Client: The surface in question is one face of a lipocalin-like domain-containing protein from Hymenobacter. The binder covers strand residues H71, Q76, L91, T93, R94, Y109 and E115, plus loop residues D9, Q73, L74 and Q111. The binder is a 65-residue minibinder. Here are the two sequences.
Target: MTDLTSLYDVNLPALAATQLLGPWRIVQLRAAPAAEPLWGEATHLHLDADTLRLQSNDSPPLSGTWHLQRHAQLGQPFLVLHLPDGSAQALITRLRRSPDGSVRQMVLYFQSGLELQLTHP
Starting binder: LEFIKKIIKKIYKKTMKFLEEERKKKKEEGGSEEVIEEVVEMIEAVYRIFFTLFYIYDQIVKALQ

This is the structural model for those sequences.
Amino acid sequence: MTDLTSLYDVNLPALAATQLLGPWRIVQLRAAPAAEPLWGEATHLHLDADTLRLQSNDSPPLSGTWHLQRHAQLGQPFLVLHLPDGSAQALITRLRRSPDGSVRQMVLYFQSGLELQLTHP
Amino acid sequence: LEFIKKIIKKIYKKTMKFLEEERKKKKEEGGSEEVIEEVVEMIEAVYRIFFTLFYIYDQIVKALQ
């Protein structure tokens, strides 16, 4: 029987962008500064190959692009997000997955100080 | 300013090396999930702090040009 409560950490330095694809539900938002009002309303972040959609409670969904980069000093992956209102950069501080990959959890830390916790599904 | 960036990176690498060794040590000793998670939370905090520090450094360098 598989241990469904067991999640293990993904090796972030070796992360491939394909490991981030799919819908992500935003389950927690911390330290949302005034400079990031868009993310304060967000409920879902959908990542496709090079496109993203940001779904919100009270606003129409927004479309943009994204790509994964490696931080030259940290050696850790971060996301570059391009949305109609501007660009944002967010460090991936943790990524966990179940053994079969059906459940994933990610933590994003934006340069603004905003932190998001996301789950798949 | 380049010398300062090298110092910041050196401190980051030393701190991460220490914490990753602590994480491995706690796992090998059969430590509880709570103890191991405390080390992981420290690692995440180090990521956040240094991500911010390098961003601030880059903004200062840009402003001086």

Consultant: Two of the binder's helices do the work. Helix 1 reaches Q73, L74 and D9, while helix 2 lies over the strands. The target offers a greasy, partly aromatic patch around L74, L91 and Y109, with charged residues D9, R94 and E115 around it. Bear in mind that the structures and every shift in binding discussed here are computed, not measured.

Client: Take the first mutant: F to Y at position 51 and T to I at position 52, both on helix 2. F51 packs against the target's H71, L74, L91, Y109 and Q111, and T52 hydrogen-bonds to Y109. Is it a stronger binder than the parent, or a weaker one?

Consultant: A weaker one, by prediction, so the parent stays. Y51 keeps all of F51's contacts. I52 packs on Y109 and Q111 but can't hydrogen-bond through its side chain, and that loss may be the cost, though the pair doesn't separate the two mutations.

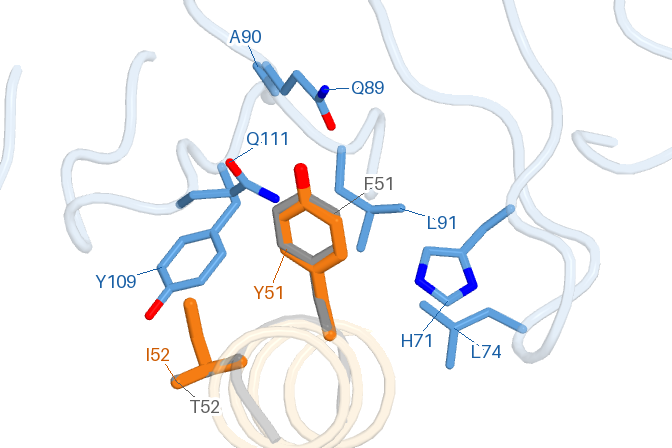
F51Y and T52I near the target's H71, L74, Q89, A90, L91, Y109 and Q111; old side chains are gray, new ones orange, target residues blue. Here and below, any dashes link polar atoms that lie close in one sampled model; the text goes by what most predictions agree on, which may be fewer bonds.

Client: Next, Y to A at position 12 on helix 1, with E to I at position 44 on helix 2. Y12 packs on L74 and its side chain hydrogen-bonds to L74's backbone. E44 packs on T93 and R94 and forms a salt bridge with R94. Keep or drop?

Consultant: Drop it; predicted binding suffers badly. A12 hardly reaches L74, and I44 touches only T93. The binder's R23 also loses its salt bridge with the target's D9. Losing an aromatic ring and a charge partner at once plausibly explains the fall, but the shares can't be split.

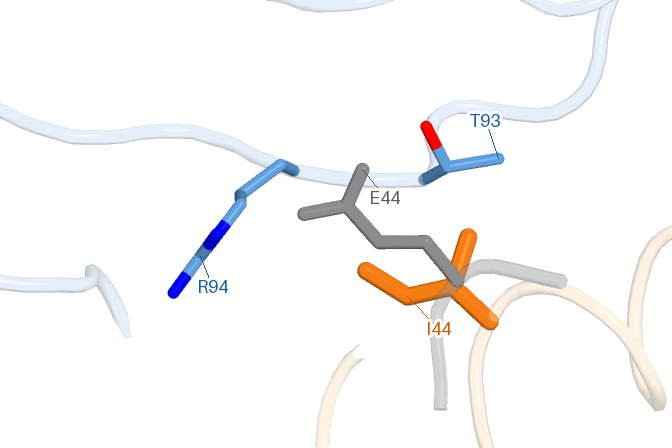
E44I beside the target's T93 and R94.

Client: Now K to R at position 9, helix 1, together with F to Y at position 51 again. K9 packs on Q73; F51 sits on the patch as before. Is this mutant worse at binding than the parent?

Consultant: No, it's predicted to be better, and it becomes the new parent. R9 now hydrogen-bonds to Q73, while Y51 keeps every contact F51 had. The added polar contact may help, but neither mutation is tested alone. Y51 has now appeared in one weaker pair and one stronger pair, so tyrosine is at least tolerated here.

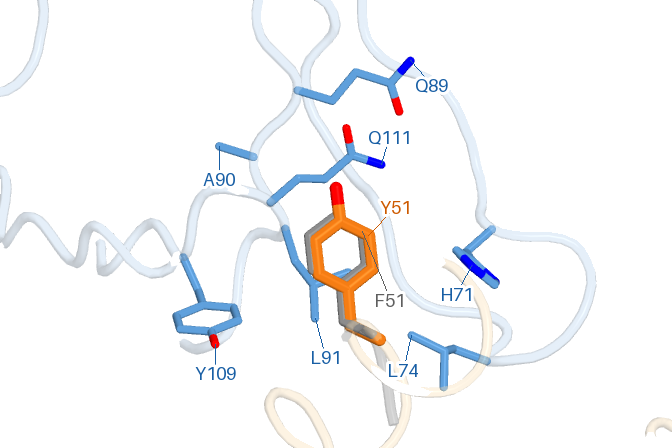
F51Y beside the target's H71, L74, Q89, A90, L91, Y109 and Q111.

Client: From that parent, Y to D at position 47 on helix 2. Y47 packs on the target's Q76 and T93. Does the mutation improve recognition?

Consultant: No, recognition is predicted to worsen, so the parent stands. D47 hydrogen-bonds to Q76 through both side chain and backbone, yet no longer packs on T93. Elsewhere, Y12 loses its hydrogen bond to L74. The likely reason is that a small, charged side chain gives up packing surface that hydrogen bonds don't repay.

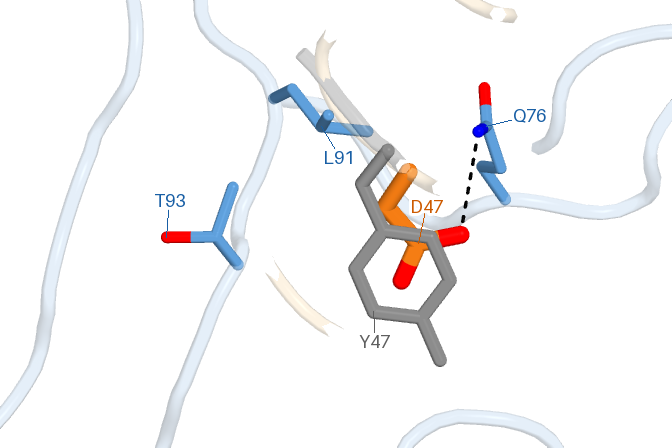
Y47D beside the target's Q76, L91 and T93.

Client: Then Y to K at position 12 with Y to Q at position 47. The parent's Y12 holds L74 by packing and a hydrogen bond, and Y47 packs on Q76 and T93. Affinity-enhancing, reducing or neutral?

Consultant: Affinity-reducing, and strongly so in the prediction; it's not carried forward. The model can't settle on a trustworthy placement, so there are no new contacts to read. Both mutations swap an aromatic ring for a polar chain, which probably suits these spots poorly, but the blame can't be divided.

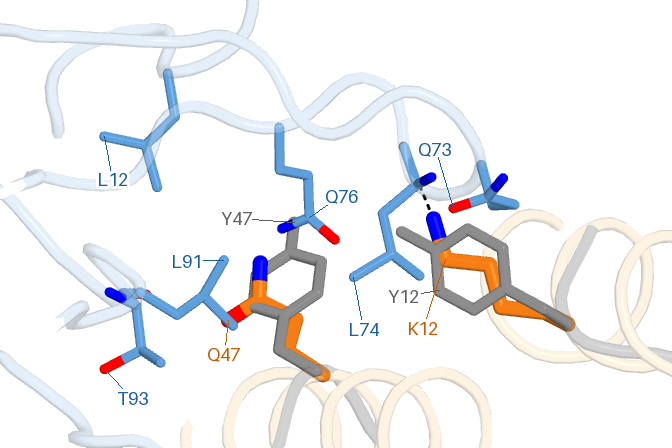
Y12K and Y47Q beside the target's L12, Q73, L74, Q76, L91 and T93.

Client: A single mutation next: Y to V at position 51. Y51 packs on H71, L74, L91, Y109 and Q111. Stronger than the parent, or weaker?

Consultant: Much weaker, as predicted, and the parent is kept. The binding pose itself becomes unreliable. Valine is greasy but far smaller and has no ring, so it probably can't cover a patch this wide. This mutation stands alone, so the drop belongs to it.

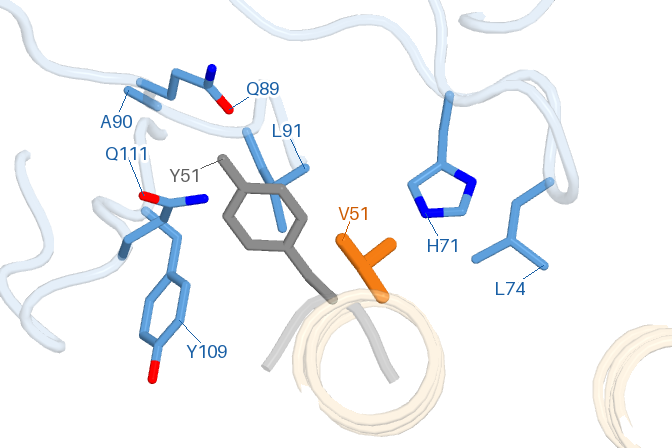
Y51V beside the target's H71, L74, Q89, A90, L91, Y109 and Q111.

Client: E to Q at position 37 and F to W at position 50, both on helix 2. E37 forms a salt bridge with the target's R94; F50 only grazes L74. Would you keep this mutant?

Consultant: No, drop it; binding is predicted to suffer heavily. Q37 scarcely contacts R94, and W50 grazes L74 much as F50 did. The contacts point to the lost negative charge opposite R94, though a share for W50 can't be excluded.

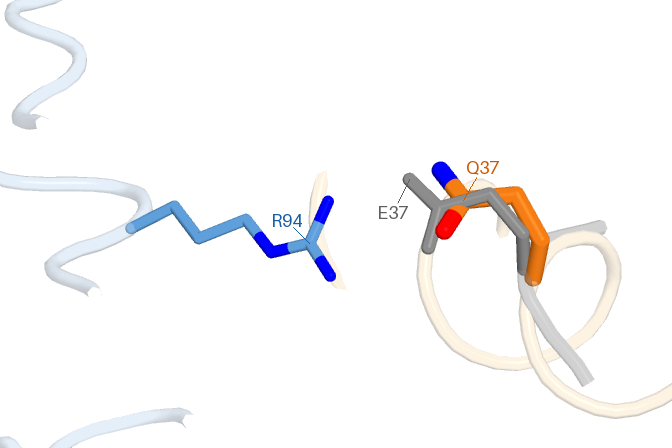
E37Q beside the target's R94.

Client: R to D at position 23, helix 1, by itself. R23 forms a salt bridge with the target's D9. Is the mutant worse than the parent?

Consultant: Yes, predicted worse, so the parent remains. D23 makes no lasting contact with the target. The mutation puts a negative charge where a positive one faced the acidic D9, so attraction probably gives way to repulsion.

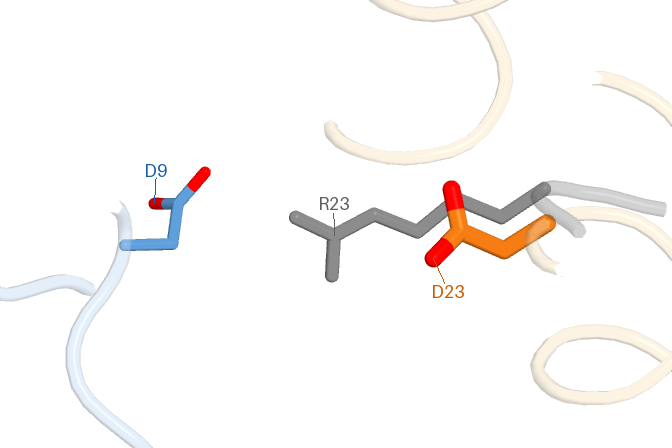
R23D beside the target's D9.

Client: The same position again, now R to Q at 23, with F to K at position 54 on helix 2. R23 pairs with D9, and F54 packs on H71, Q73 and L74. Does this improve recognition?

Consultant: No, the prediction has recognition worsening sharply, and the parent is unchanged. No dependable pose emerges, so the new contacts are unknown. One mutation removes a charge and the other puts a charge in place of an aromatic ring on L74; either could contribute.

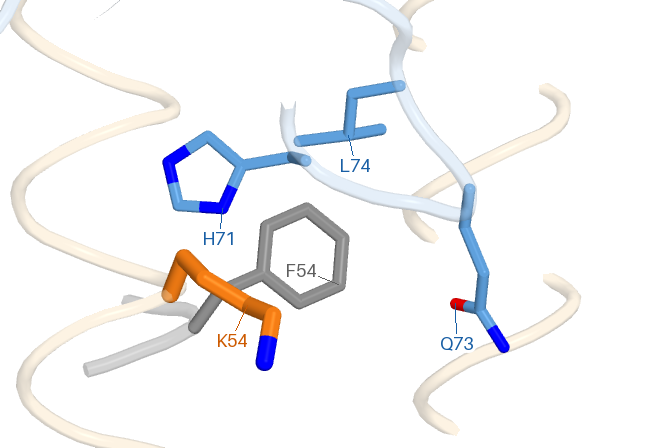
F54K beside the target's H71, Q73 and L74.

Client: E to S at position 33 and E to W at position 44, both on helix 2. E33 packs on the target's T5; E44 packs on R94 and forms a salt bridge with it. How do you categorise the pair?

Consultant: Affinity-reducing by a wide margin, on the prediction, so it's set aside. The binder shifts to a different pose. There W44 packs on Q89, A90, L91, F110 and Q111 and hydrogen-bonds to Q89, while S33 makes no lasting contact. The bulky W44 finds plenty to touch, but the R94 salt bridge is gone, which may be part of the cost.

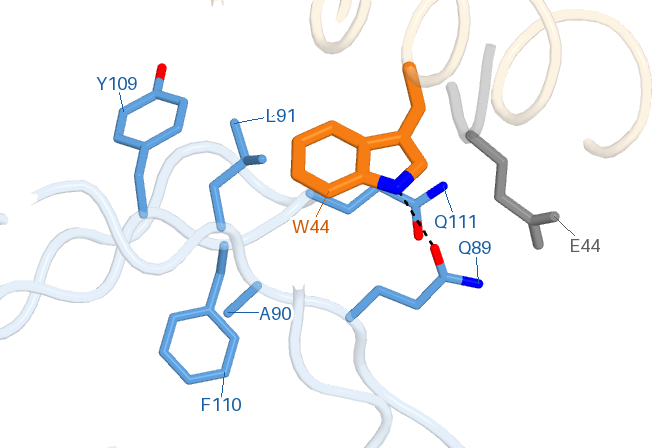
E44W with the old binder laid onto the new pose, near the target's Q89, A90, L91, Y109, F110 and Q111.

Client: Back to position 47, this time Y to L. Y47 packs on Q76 and T93. A stronger binder than the parent, or a weaker one?

Consultant: A stronger one, by prediction, and it's the new parent. L47 packs on the same two residues. Since D47 lost ground here, the spot seems to reward greasy packing, with no need for a ring. One blemish appears: the binder's E37 now sits near the target's D9, a like charge.

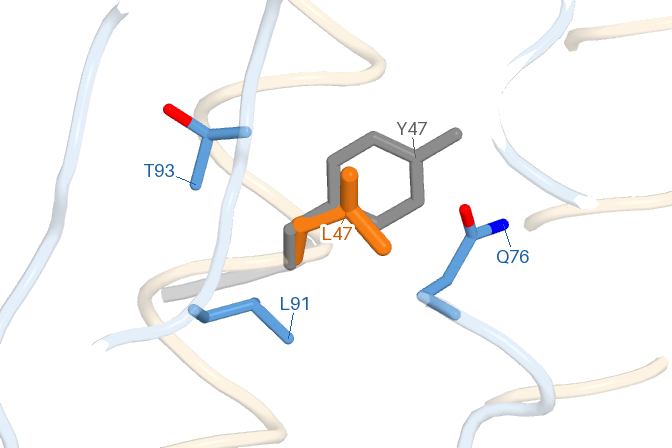
Y47L beside the target's Q76, L91 and T93.

Client: On that parent, V to R at position 40 and Y to E at position 55, both on helix 2. V40 packs on R94; Y55 packs on Q111. Keep or drop?

Consultant: Drop it; predicted binding gets worse. R40 forms a salt bridge with D9, but R23 loses its own, and R40 also sits close to the like-charged R94. E55 hydrogen-bonds to Q111. The new salt bridge seems merely to replace the old one, and the effect of E55 can't be separated.

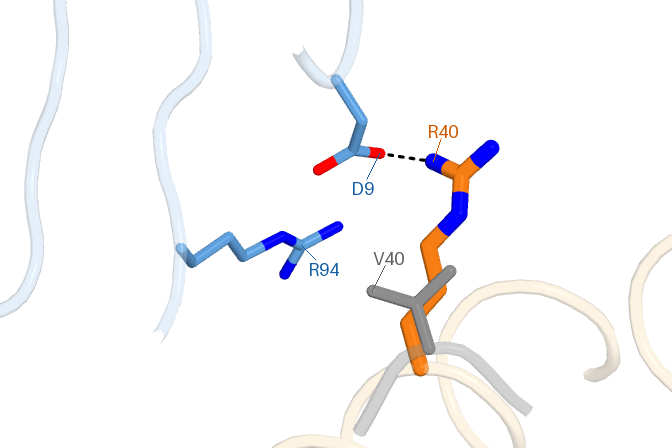
V40R beside the target's D9 and R94.

Client: Y to F at position 12, with R to L at position 48 on helix 2. Y12 packs on L74 and hydrogen-bonds to its backbone; R48 packs on Y109 and forms a salt bridge with E115. Is this mutant worse than the parent?

Consultant: Yes, much worse in the prediction; the parent holds. The pose can't be trusted, so new contacts can't be read. F12 keeps the ring but lacks the hydroxyl, and L48 has no charge to offer E115. Either loss could matter.

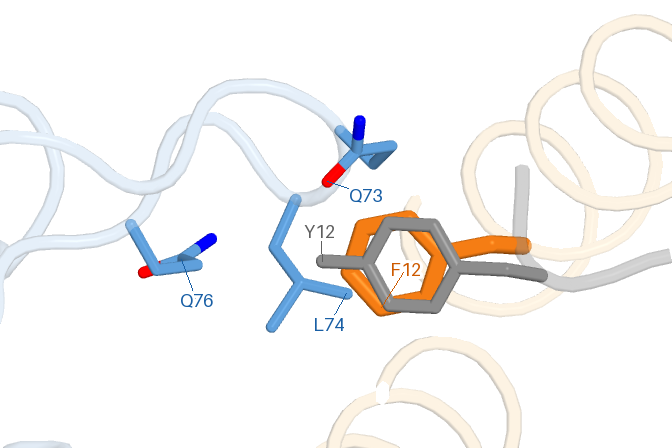
Y12F beside the target's Q73, L74 and Q76.

Client: E to I at position 37 and F to Y at position 54. E37 has its salt bridge with R94 and its awkward closeness to D9; F54 packs on H71, Q73 and L74. Is recognition improved?

Consultant: No, it's predicted to worsen greatly, so the parent carries on. Y54 keeps all of F54's contacts, whereas I37 just brushes R94. The lost charge pair is the likelier cause, but the two mutations were never separated.

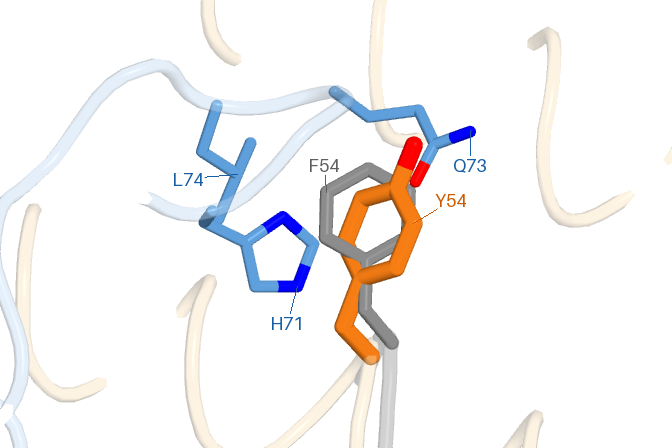
F54Y beside the target's H71, Q73 and L74.

Client: R to K at position 23, alone. R23 forms the salt bridge with D9. Enhancing, reducing or neutral?

Consultant: Affinity-neutral, as predicted; the parent is retained. K23 shows no lasting contact with the target, yet little changes. Keeping a positive charge near D9 may be enough, in contrast to D23.

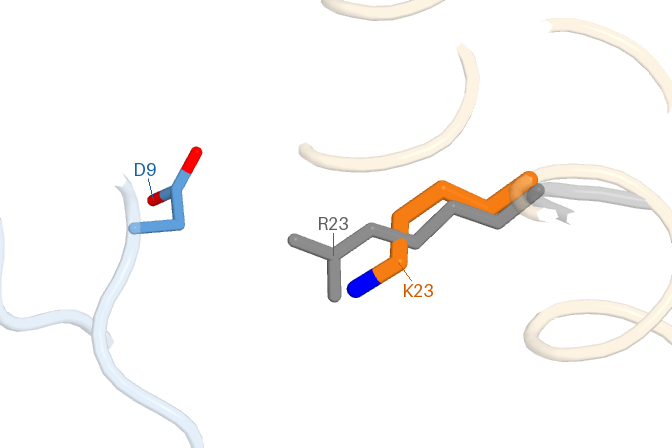
R23K beside the target's D9.

Client: R to Y at position 9 and Y to Q at position 55. R9 packs on Q73 and hydrogen-bonds to it; Y55 packs on Q111. Stronger or weaker than the parent?

Consultant: Far weaker, according to the prediction, and not adopted. Y9 packs on both Q73 and L74, and Q55 still packs on Q111. R9's hydrogen bond is lost, but the contacts don't really explain so large a drop.

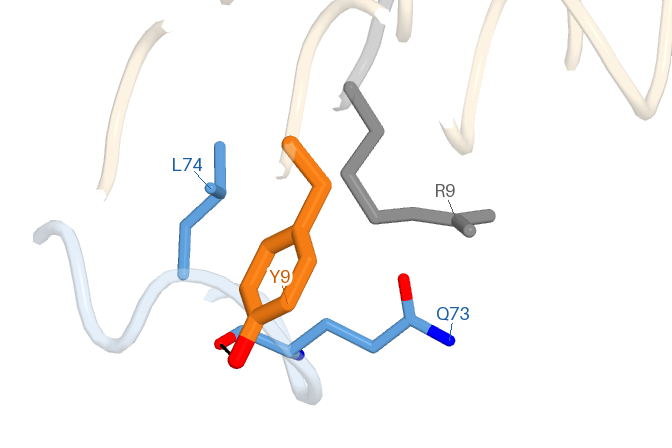
R9Y beside the target's Q73 and L74.

Client: Y to P at position 12, alone. Y12 packs on L74 and hydrogen-bonds to its backbone. Would you keep it?

Consultant: No, drop it; binding is predicted to suffer severely. P12 barely meets Q73 and L74, and R23 loses its salt bridge with D9. Neighbouring K13, M16 and L47 pick up contacts without making good the loss. Proline disrupts helices and lacks tyrosine's ring and hydroxyl, so the damage probably goes beyond one side chain.

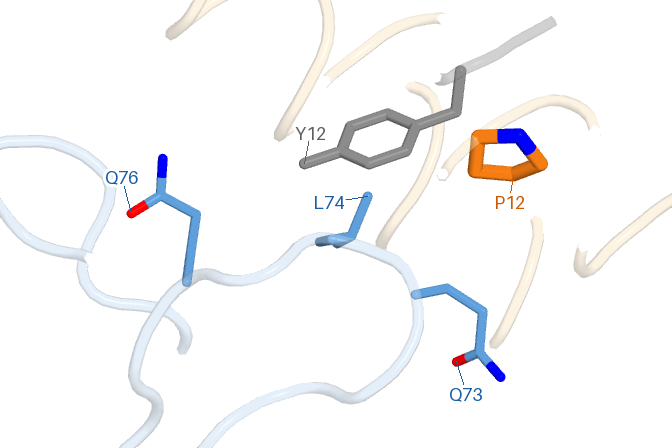
Y12P beside the target's Q73, L74 and Q76.

Client: Which design comes out on top?

Consultant: The parent carrying R9, L47 and Y51. It's predicted to bind better than the starting design, with a confidently modelled interface.
Final binder: LEFIKKIIRKIYKKTMKFLEEERKKKKEEGGSEEVIEEVVEMIEAVLRIFYTLFYIYDQIVKALQ

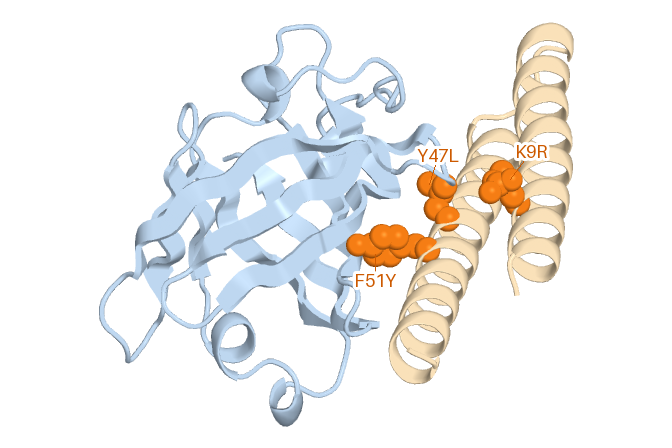
The whole final complex, target pale blue and binder pale orange, with the side chains that differ from the start as orange spheres.

Client: So what does this target want from a binder?

Consultant: The predictions favor a broad aromatic at position 51 over the patch from H71 to Q111: F and Y both serve, and V fails alone. They favor Y at 12, against L74. P fails there alone, and A, K and F all sit in much weaker pairs. At 47, facing Q76 and T93, L beats Y and D loses; avoid polar groups there.

Around the patch, charge should complement the target. Position 23 wants a positive side chain near D9: K matches R, while D is worse. E at 37 and 44 suits R94, and R at 48 suits E115, though replacements at these three were only tried in pairs. The same doubt covers keeping T at 52, an aromatic at 54, Y at 55, and R at 9 beside Q73.

Above all, avoid trading packing surface for a lone hydrogen bond, or placing a negative charge by D9. And more contacts don't guarantee a better prediction, as W44 shows.